Designing a minibinder against ribonuclease VapC

The starting design is a 92-residue minibinder that lays its third and fourth helices, and the loop between them, against a mostly helical face of ribonuclease VapC from Pseudomonadota. All structures and binding effects described here are predicted, not measured.

Target sequence: MAVLYLLDTNMVIYLQRGVPSVLQRLIAAGRQRVALPSLVVAELAYGVEKSTHQARNRQRLEQFLREIAVLPWTHQAMWHYAKHCHALRQKGQPIGQMDLLIASQALALDAVLVTNNTREFERIDGLKLENWAA

Starting binder sequence: MSEEDEDFEFFKKDFDEYEKDLDDEEDSPESVFEYVKKIGSQLKNEEIREDLKDLYEWFYSLFSGFKDPEEAFKILYKVAVAYMEYRKKKER

Modelled complex:
């Protein structure tokens, strides 16, 4: 069974820096099993807007996105978002809204979320996590 | 020594020598890309040859816009090392 991996923003940054453990895990997974949430792409785009070399970094980002799939957040994630948002607030353990949106997409796709921020995401029941930087 | 071990040693030795000779005026990211493909084509193991060719082409496109030949070499070398380590784990 093919496993789908969703990379968070930090994992993309580590990949671009050539961090060996991230490269190895990406190679092992294969390009067809790895994708970016569209919200992560929004964060990467913001990084380009902040950068000293906007034109060059925009070109690099646009080419990067031609070579790796980007998956839109869709309404299929809505009940995952709603359920976990409510549950975490009832426990007094709220999570960042962007992180919850990304996690809800991973849950809807039955995907593994790849992140180094495992302490925050571990609070979401049923979310599959891996840290490729470890 | 296995065929994969021989390929890894050949690969590592050749890359160390090439890195010493990189020249900003004579080399470019494209010349580095062609070089790593050439060395990869000389490896003995057919599966390794084809996998590295595909990985080099993917990562070169993925990181399009390398600043200089040294940046291209560092990334493509790390890709090759990561692939060889993946092969060692797969064989276990």
């Amino acid at each position: 069974m093919a496993v789908l991996y969703l990379l968070d923003t930090n994992m993309v940054i580590y990949l671009q820096r050539g961090v060996p453990s991230v490269l190895q895990r990406l190679i092992a997974a294969g390009r067809q099993r790895v994708a970016l949430p569209s919200l992560v792409v929004a964060e990467l785009a913001y990084g380009v807007e902040k950068s000293t070399h906007q034109a060059r970094n925009r070109q690099r980002l646009e080419q990067f996105l031609r070579e790796i799939a980007v998956l839109p957040w869709t309404h299929q994630a809505m009940w995952h978002y709603a359920k976990h948002c409510h549950a975490l607030r009832q426990k007094g353990q709220p999570i960042g809204q962007m992180d919850l949106l990304i996690a809800s997409q991973a849950l809807a796709l039955d995907a593994v979320l790849v992140t180094n921020n495992t302490r925050e995401f571990e609070r979401i029941d049923g979310l599959k996590l891996e840290n490729w930087a470890a | 020594m296995s065929e994969e071990d021989e390929d890894f040693e050949f690969f590592k030795k050749d890359f160390d020598e090439y890195e010493k000779d990189l020249d900003d005026e004579e080399d470019s990211p494209e010349s580095v890309f062609e070089y790593v493909k050439k060395i990869g084509s000389q490896l003995k193991n057919e599966e390794i040859r084809e996998d590295l060719k595909d990985l080099y082409e993917w990562f070169y496109s993925l990181f399009s816009g390398f600043k200089d030949p040294e940046e291209a070499f560092k990334i493509l070398y790390k890709v090759a090392v990561a692939y060889m380590e993946y092969r060692k784990k797969k064989e276990r």

On binder helix 3, L55, W58 and F59 cover a hydrophobic patch formed by target L23, L26 and I27, while binder L62 meets target F64 and binder F63 meets target L15. The loop passes target R60 and Q63. Helix 4 runs from a salt bridge with target R60 to contacts with target Q24, I27 and A28. Substitutions always refer to the binder.

1. The first design combines L62I, F66W and I75A. L62 rests against target F64 and E67, F66 grazes target R60, and I75 grazes target Q16, R17 and G18. If these substitutions are applied, predicted binding goes down. I62 adds target L15, but W66 and A75 make no steady contact, and binder F59 and F63 lose some packing. That loosening may explain the loss, and the start remains the running best.

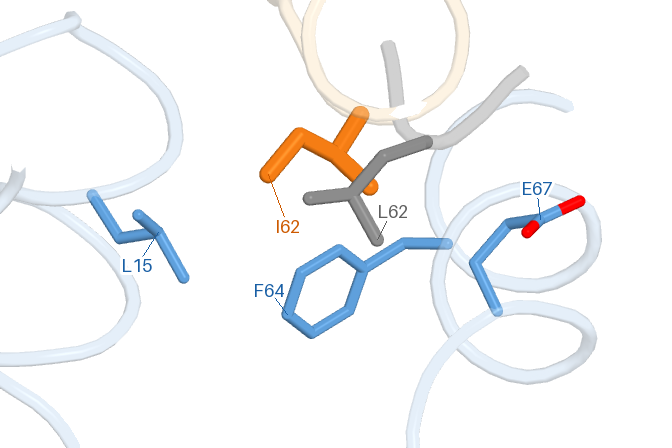
L62I is shown with the old side chain in gray, the new one in orange, and target L15, F64 and E67 in blue. These views use one predicted model apiece and draw its polar contacts as dashes; some don't hold up in repeat predictions, and the text doesn't count them.

2. L62F, V79I and A82D change the leucine against target F64 and E67, a valine skimming target L23 and I27, and an alanine against target L23 and Q24. Predicted binding is far worse than that of the running best. No reliable bound arrangement emerges. A carboxylate beside target L23 is a plausible cost, though its effect cannot be separated from the added bulk elsewhere.

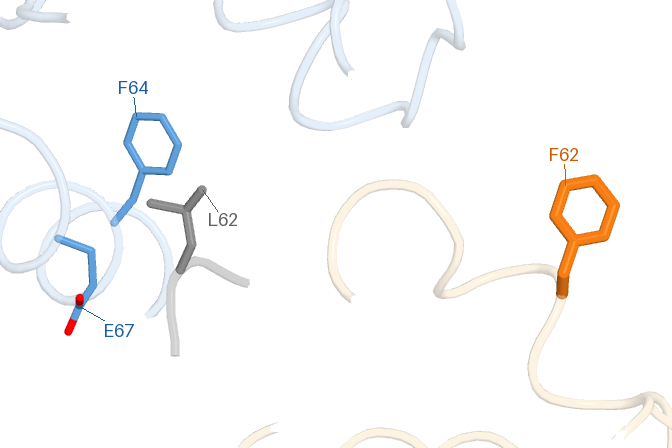
L62F is laid onto the earlier design's pose beside target F64 and E67.

3. W58Y, S61N and G65P come together. W58 lies against target L26 and R31 and hydrogen-bonds to the backbone of target E67. S61 touches that glutamate and has a backbone hydrogen bond to target Q63, as G65 does to target R60. The computed verdict is a gain, and this becomes the running best. Y58 keeps only target R31, N61 preserves the serine's contacts, and P65 trades the hydrogen bond for packing against target Q59 and R60. Binder K78 gains a hydrogen bond to the backbone of target R17. Proline may steady the loop, but no substitution is isolated.

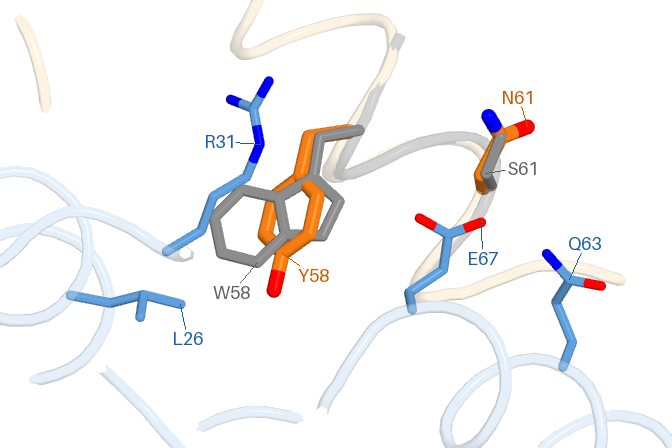
W58Y and S61N are shown with target L26, R31, Q63 and E67.

4. E85K reverses the charge of a helix 4 residue that has a backbone hydrogen bond to target Q24. With it, predicted affinity falls sharply. The binder cannot be placed with confidence, so there are no contacts to explain the loss.

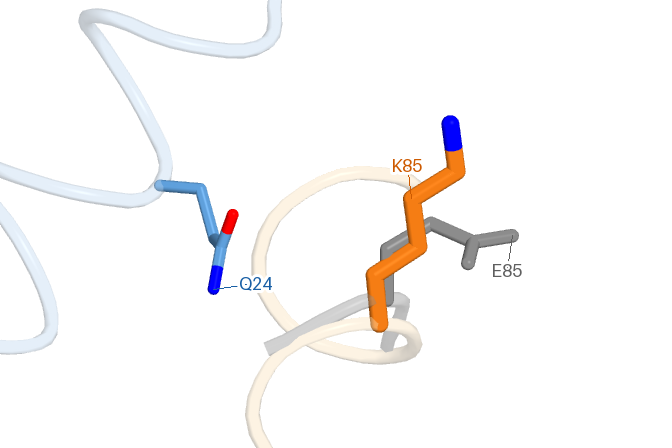
E85K is shown beside target Q24.

5. F59M, P65Y and V79A alter the ring covering target L23, L26 and I27, the proline against target Q59 and R60, and the valine near target L23 and I27. If they are applied, modelled binding goes down steeply. The pose is uncertain. Thinner cover over the hydrophobic patch and a looser loop could both contribute.

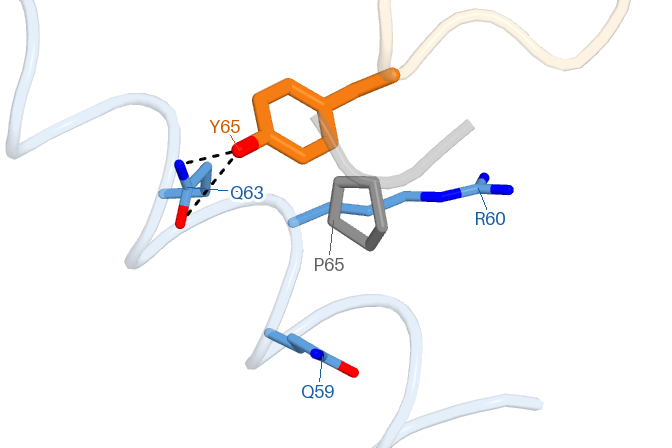
P65Y is shown with target Q59, R60 and Q63.

6. S64G removes a loop side chain that only brushes target R60 and Q63. Binding is predicted to be far worse than that of the running best, and no dependable pose results. Such light contacts hardly explain the drop; glycine may make the loop too mobile in this particular design.

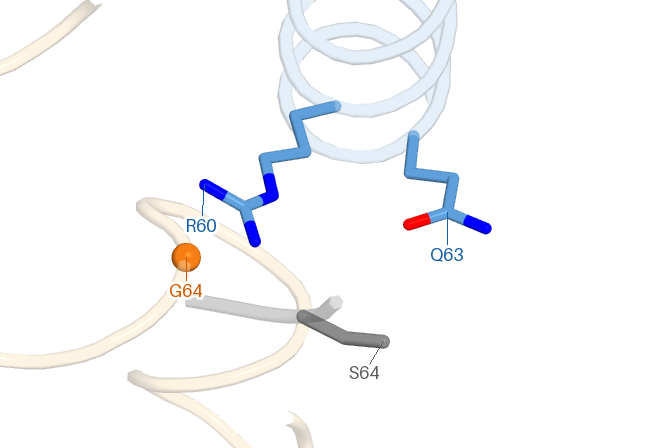
S64G is shown near target R60 and Q63.

7. F63V shrinks a helix 3 residue that sits against target L15 and Q16 and has a backbone hydrogen bond to target R60. The predicted verdict is a large loss. V63 retains only target Q16, the binder shifts, and the hydrogen bonds from binder N61 to target Q63 and binder K89 to target Q24 disappear. Valine, short and branched near the backbone, probably fills this site poorly.

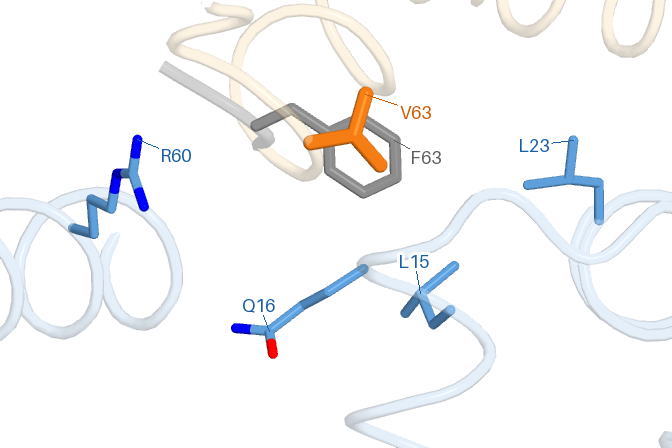
F63V is shown with target L15, Q16, L23 and R60.

8. S64N, P65A and E85V change the serine near target R60 and Q63, the proline on target Q59 and R60, and the glutamate at target Q24. With them, computed affinity falls. N64 grazes target Q63, A65 touches target R60 and makes a backbone hydrogen bond to it, and V85 leans on target Q24. Binder E71 loses its salt bridge to target R60 and binder K78 its bond to target R17, which may outweigh the new contacts.

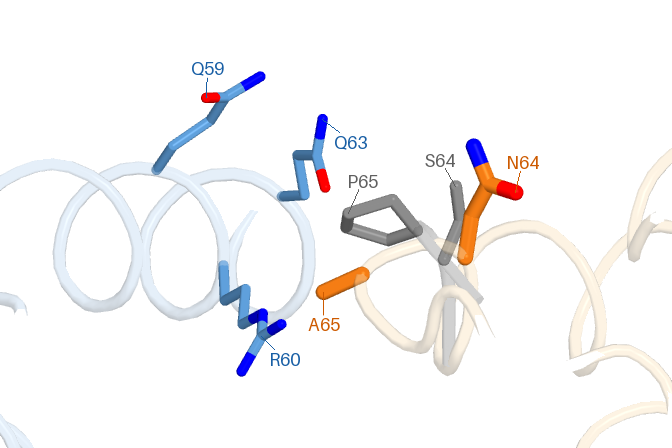
P65A and S64N are shown with target Q59, R60 and Q63.

9. L62V, K78R and Y83F replace the leucine on target F64 and E67, the lysine at target R17 and G18, and the tyrosine on target I27. If these are applied, binding is expected to go down markedly. No trustworthy pose is found. Valine may be too short at position 62, but the cause is unresolved.

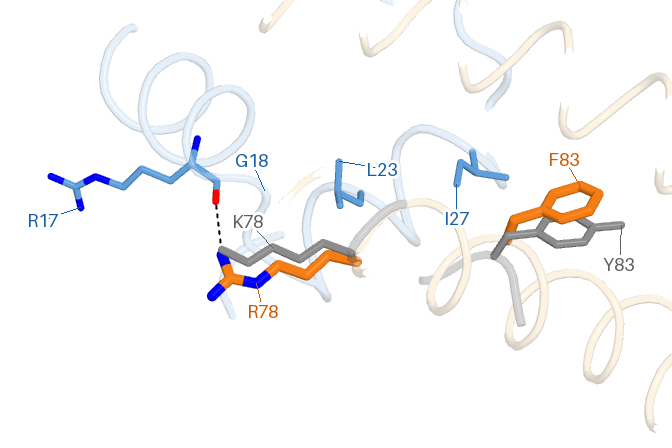
K78R and Y83F are shown with target R17, G18, L23 and I27.

10. Y58D, E71Q and K89D change the ring against target R31, the salt-bridge partner of target R60, and a lysine hydrogen-bonded to target Q24. Modelled binding is far worse than that of the running best. The binder's placement is uncertain, perhaps because aromatic packing and a charge pair are given up together.

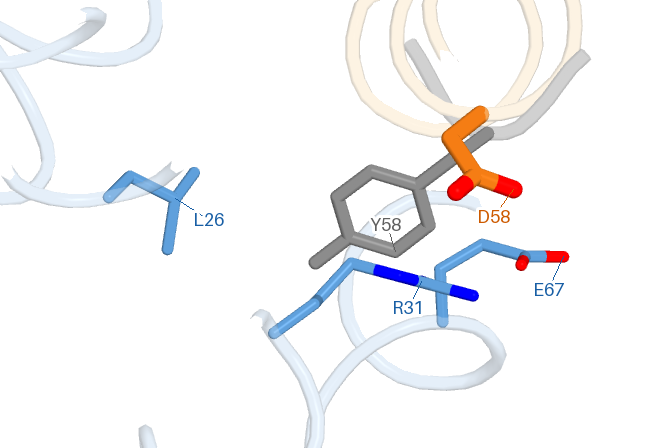
Y58D is shown with target L26, R31 and E67.

11. F59L, P65L and E71K alter the ring over target L23, L26 and I27, the proline on target Q59 and R60, and the glutamate paired with target R60. The computed verdict is a large loss, with no reliable pose. Lysine facing arginine should be repulsive, although either leucine may also contribute.

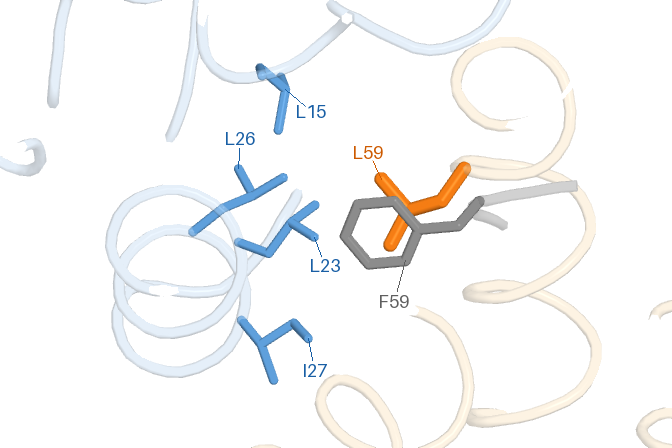
F59L is shown with target L15, L23, L26 and I27.

12. G40A adds a methyl group in helix 2, where the glycine has no steady target contact. With it, predicted affinity rises, giving a new running best. A40 makes no steady contact either, while binder P65 gains a backbone hydrogen bond to target R60. Alanine favors helices more than glycine does, so the benefit may come indirectly from a steadier fold.

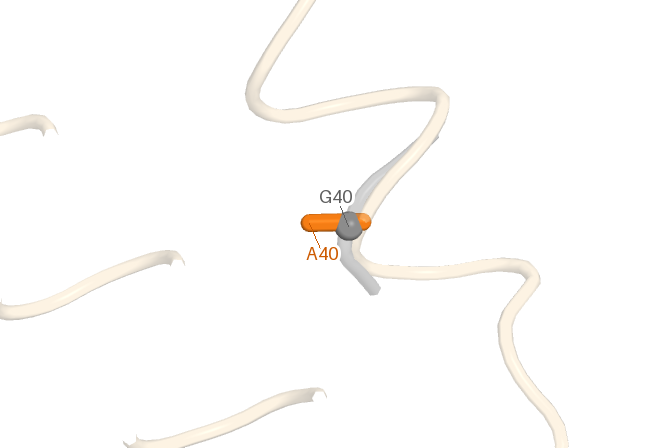
G40A is shown with no target residue close enough to draw.

13. L55Q, E71W and K78I replace the leucine on target I27, the glutamate paired with target R60, and the lysine at target R17 and G18. If they are applied, predicted binding goes down. Q55 only skims target I27 and R31, W71 lies on target R17, and I78 meets target P20 and L23. The new contacts apparently fail to repay the lost salt bridge, the lysine's hydrogen bond, and packing lost by binder F59, A82 and Y83.

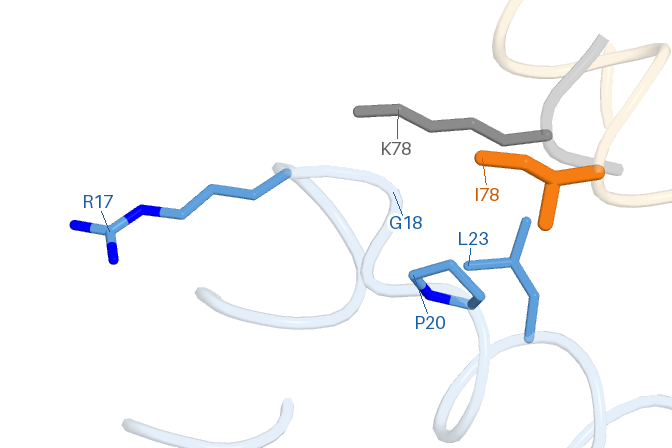
K78I is shown with target R17, G18, P20 and L23.

14. S64T adds a branch to the loop serine that brushes target R60 and Q63. Computed binding is far worse than that of the running best. T64 has no steady contact, and binder F63 gains packing against target F64. These small changes do not explain the drop; threonine may disfavor the loop's shape.

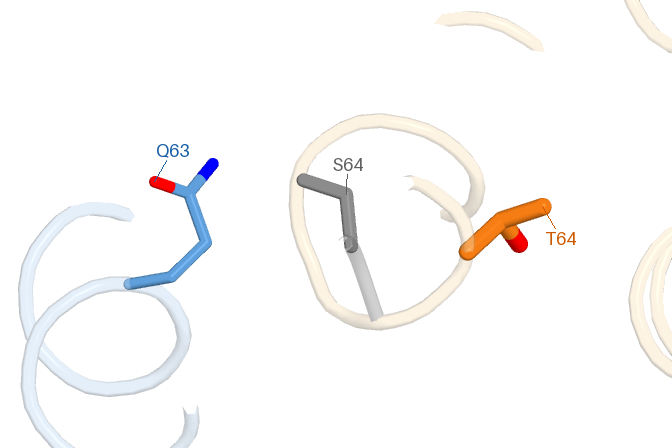
S64T is shown beside target Q63.

15. S64G, K78R and K89E change the same serine, the lysine at target R17 and G18, and a lysine that now only grazes target Q24. The predicted verdict is neutral, so the running best stays. G64 and R78 keep their predecessors' contacts, E89 hydrogen-bonds to target Q24, and binder F63 reaches target L23. Since S64G alone is damaging in design 6, its companions or the inherited A40 may compensate.

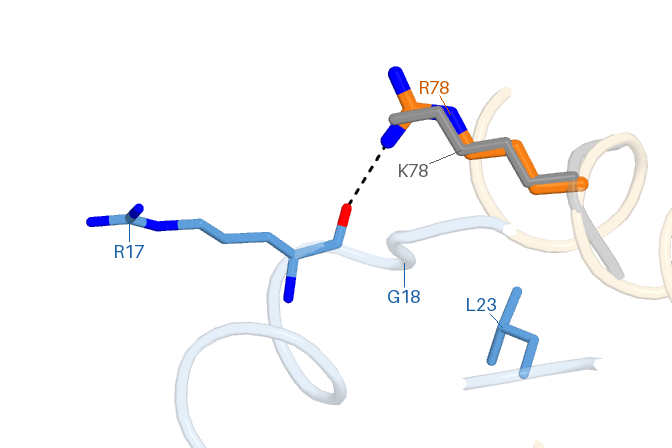
K78R is shown with target R17, G18 and L23.

16. F63L, K67E and K78R alter the ring on target L15 and Q16, a loop lysine grazing target R56 and R60, and the lysine at target R17 and G18. With them, modelled affinity rises, and all are kept. L63 nestles against target Q16 and F64, while binder L62 picks up target L15. Binder E67 forms a salt bridge with target R56, and R78 hydrogen-bonds to the backbones of target R17 and G18. Turning repulsion into attraction at position 67 is a plausible benefit, though it is not tested alone.

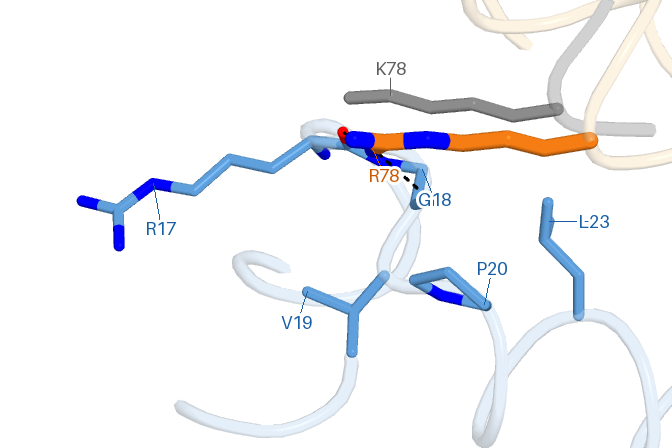
K78R is shown with target R17, G18, V19, P20 and L23.

Design 16 is the best overall, carrying G40A, W58Y, S61N, F63L, G65P, K67E and K78R. It is predicted to bind far better than the start, with a confidently modelled interface.

Final binder sequence: MSEEDEDFEFFKKDFDEYEKDLDDEEDSPESVFEYVKKIASQLKNEEIREDLKDLYEYFYNLLSPFEDPEEAFKILYRVAVAYMEYRKKKER

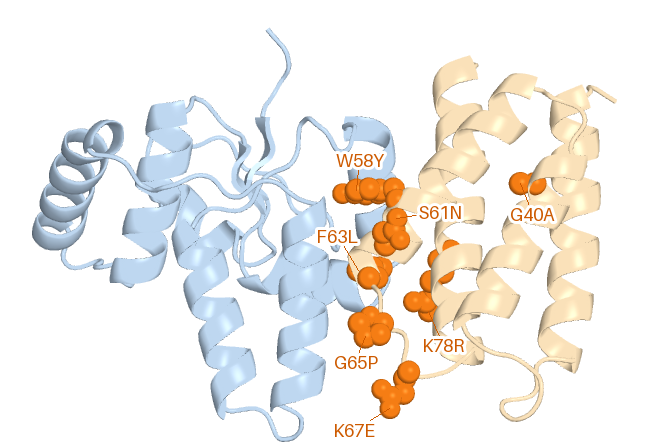
The final complex is shown with the target in pale blue, the binder in pale orange, and side chains that differ from the start as orange spheres.

The predictions favor a hydrophobic center, with binder L55, F59, A82, Y83 and Y86 over the patch around target L23 and I27, and leucines at binder positions 62 and 63 around target L15, Q16 and F64. At the rim they favor acids facing arginines: binder D54, E67 and E71 pair with target R31, R56 and R60, respectively. Binder position 78 suits a long hydrogen-bond donor that reaches the target backbone. Alanine at binder position 40 helps by itself, whereas binder Y58, N61 and P65 are supported only as a group.

The clearest substitutions to avoid are F63V, S64T and E85K, each a large predicted loss alone. Serine is the safest choice at binder position 64, where tolerance of glycine depends on context. More tentatively, because the evidence comes from combined substitutions, the predictions disfavor replacing binder F59, L62 or E71, or putting polar side chains on the hydrophobic patch.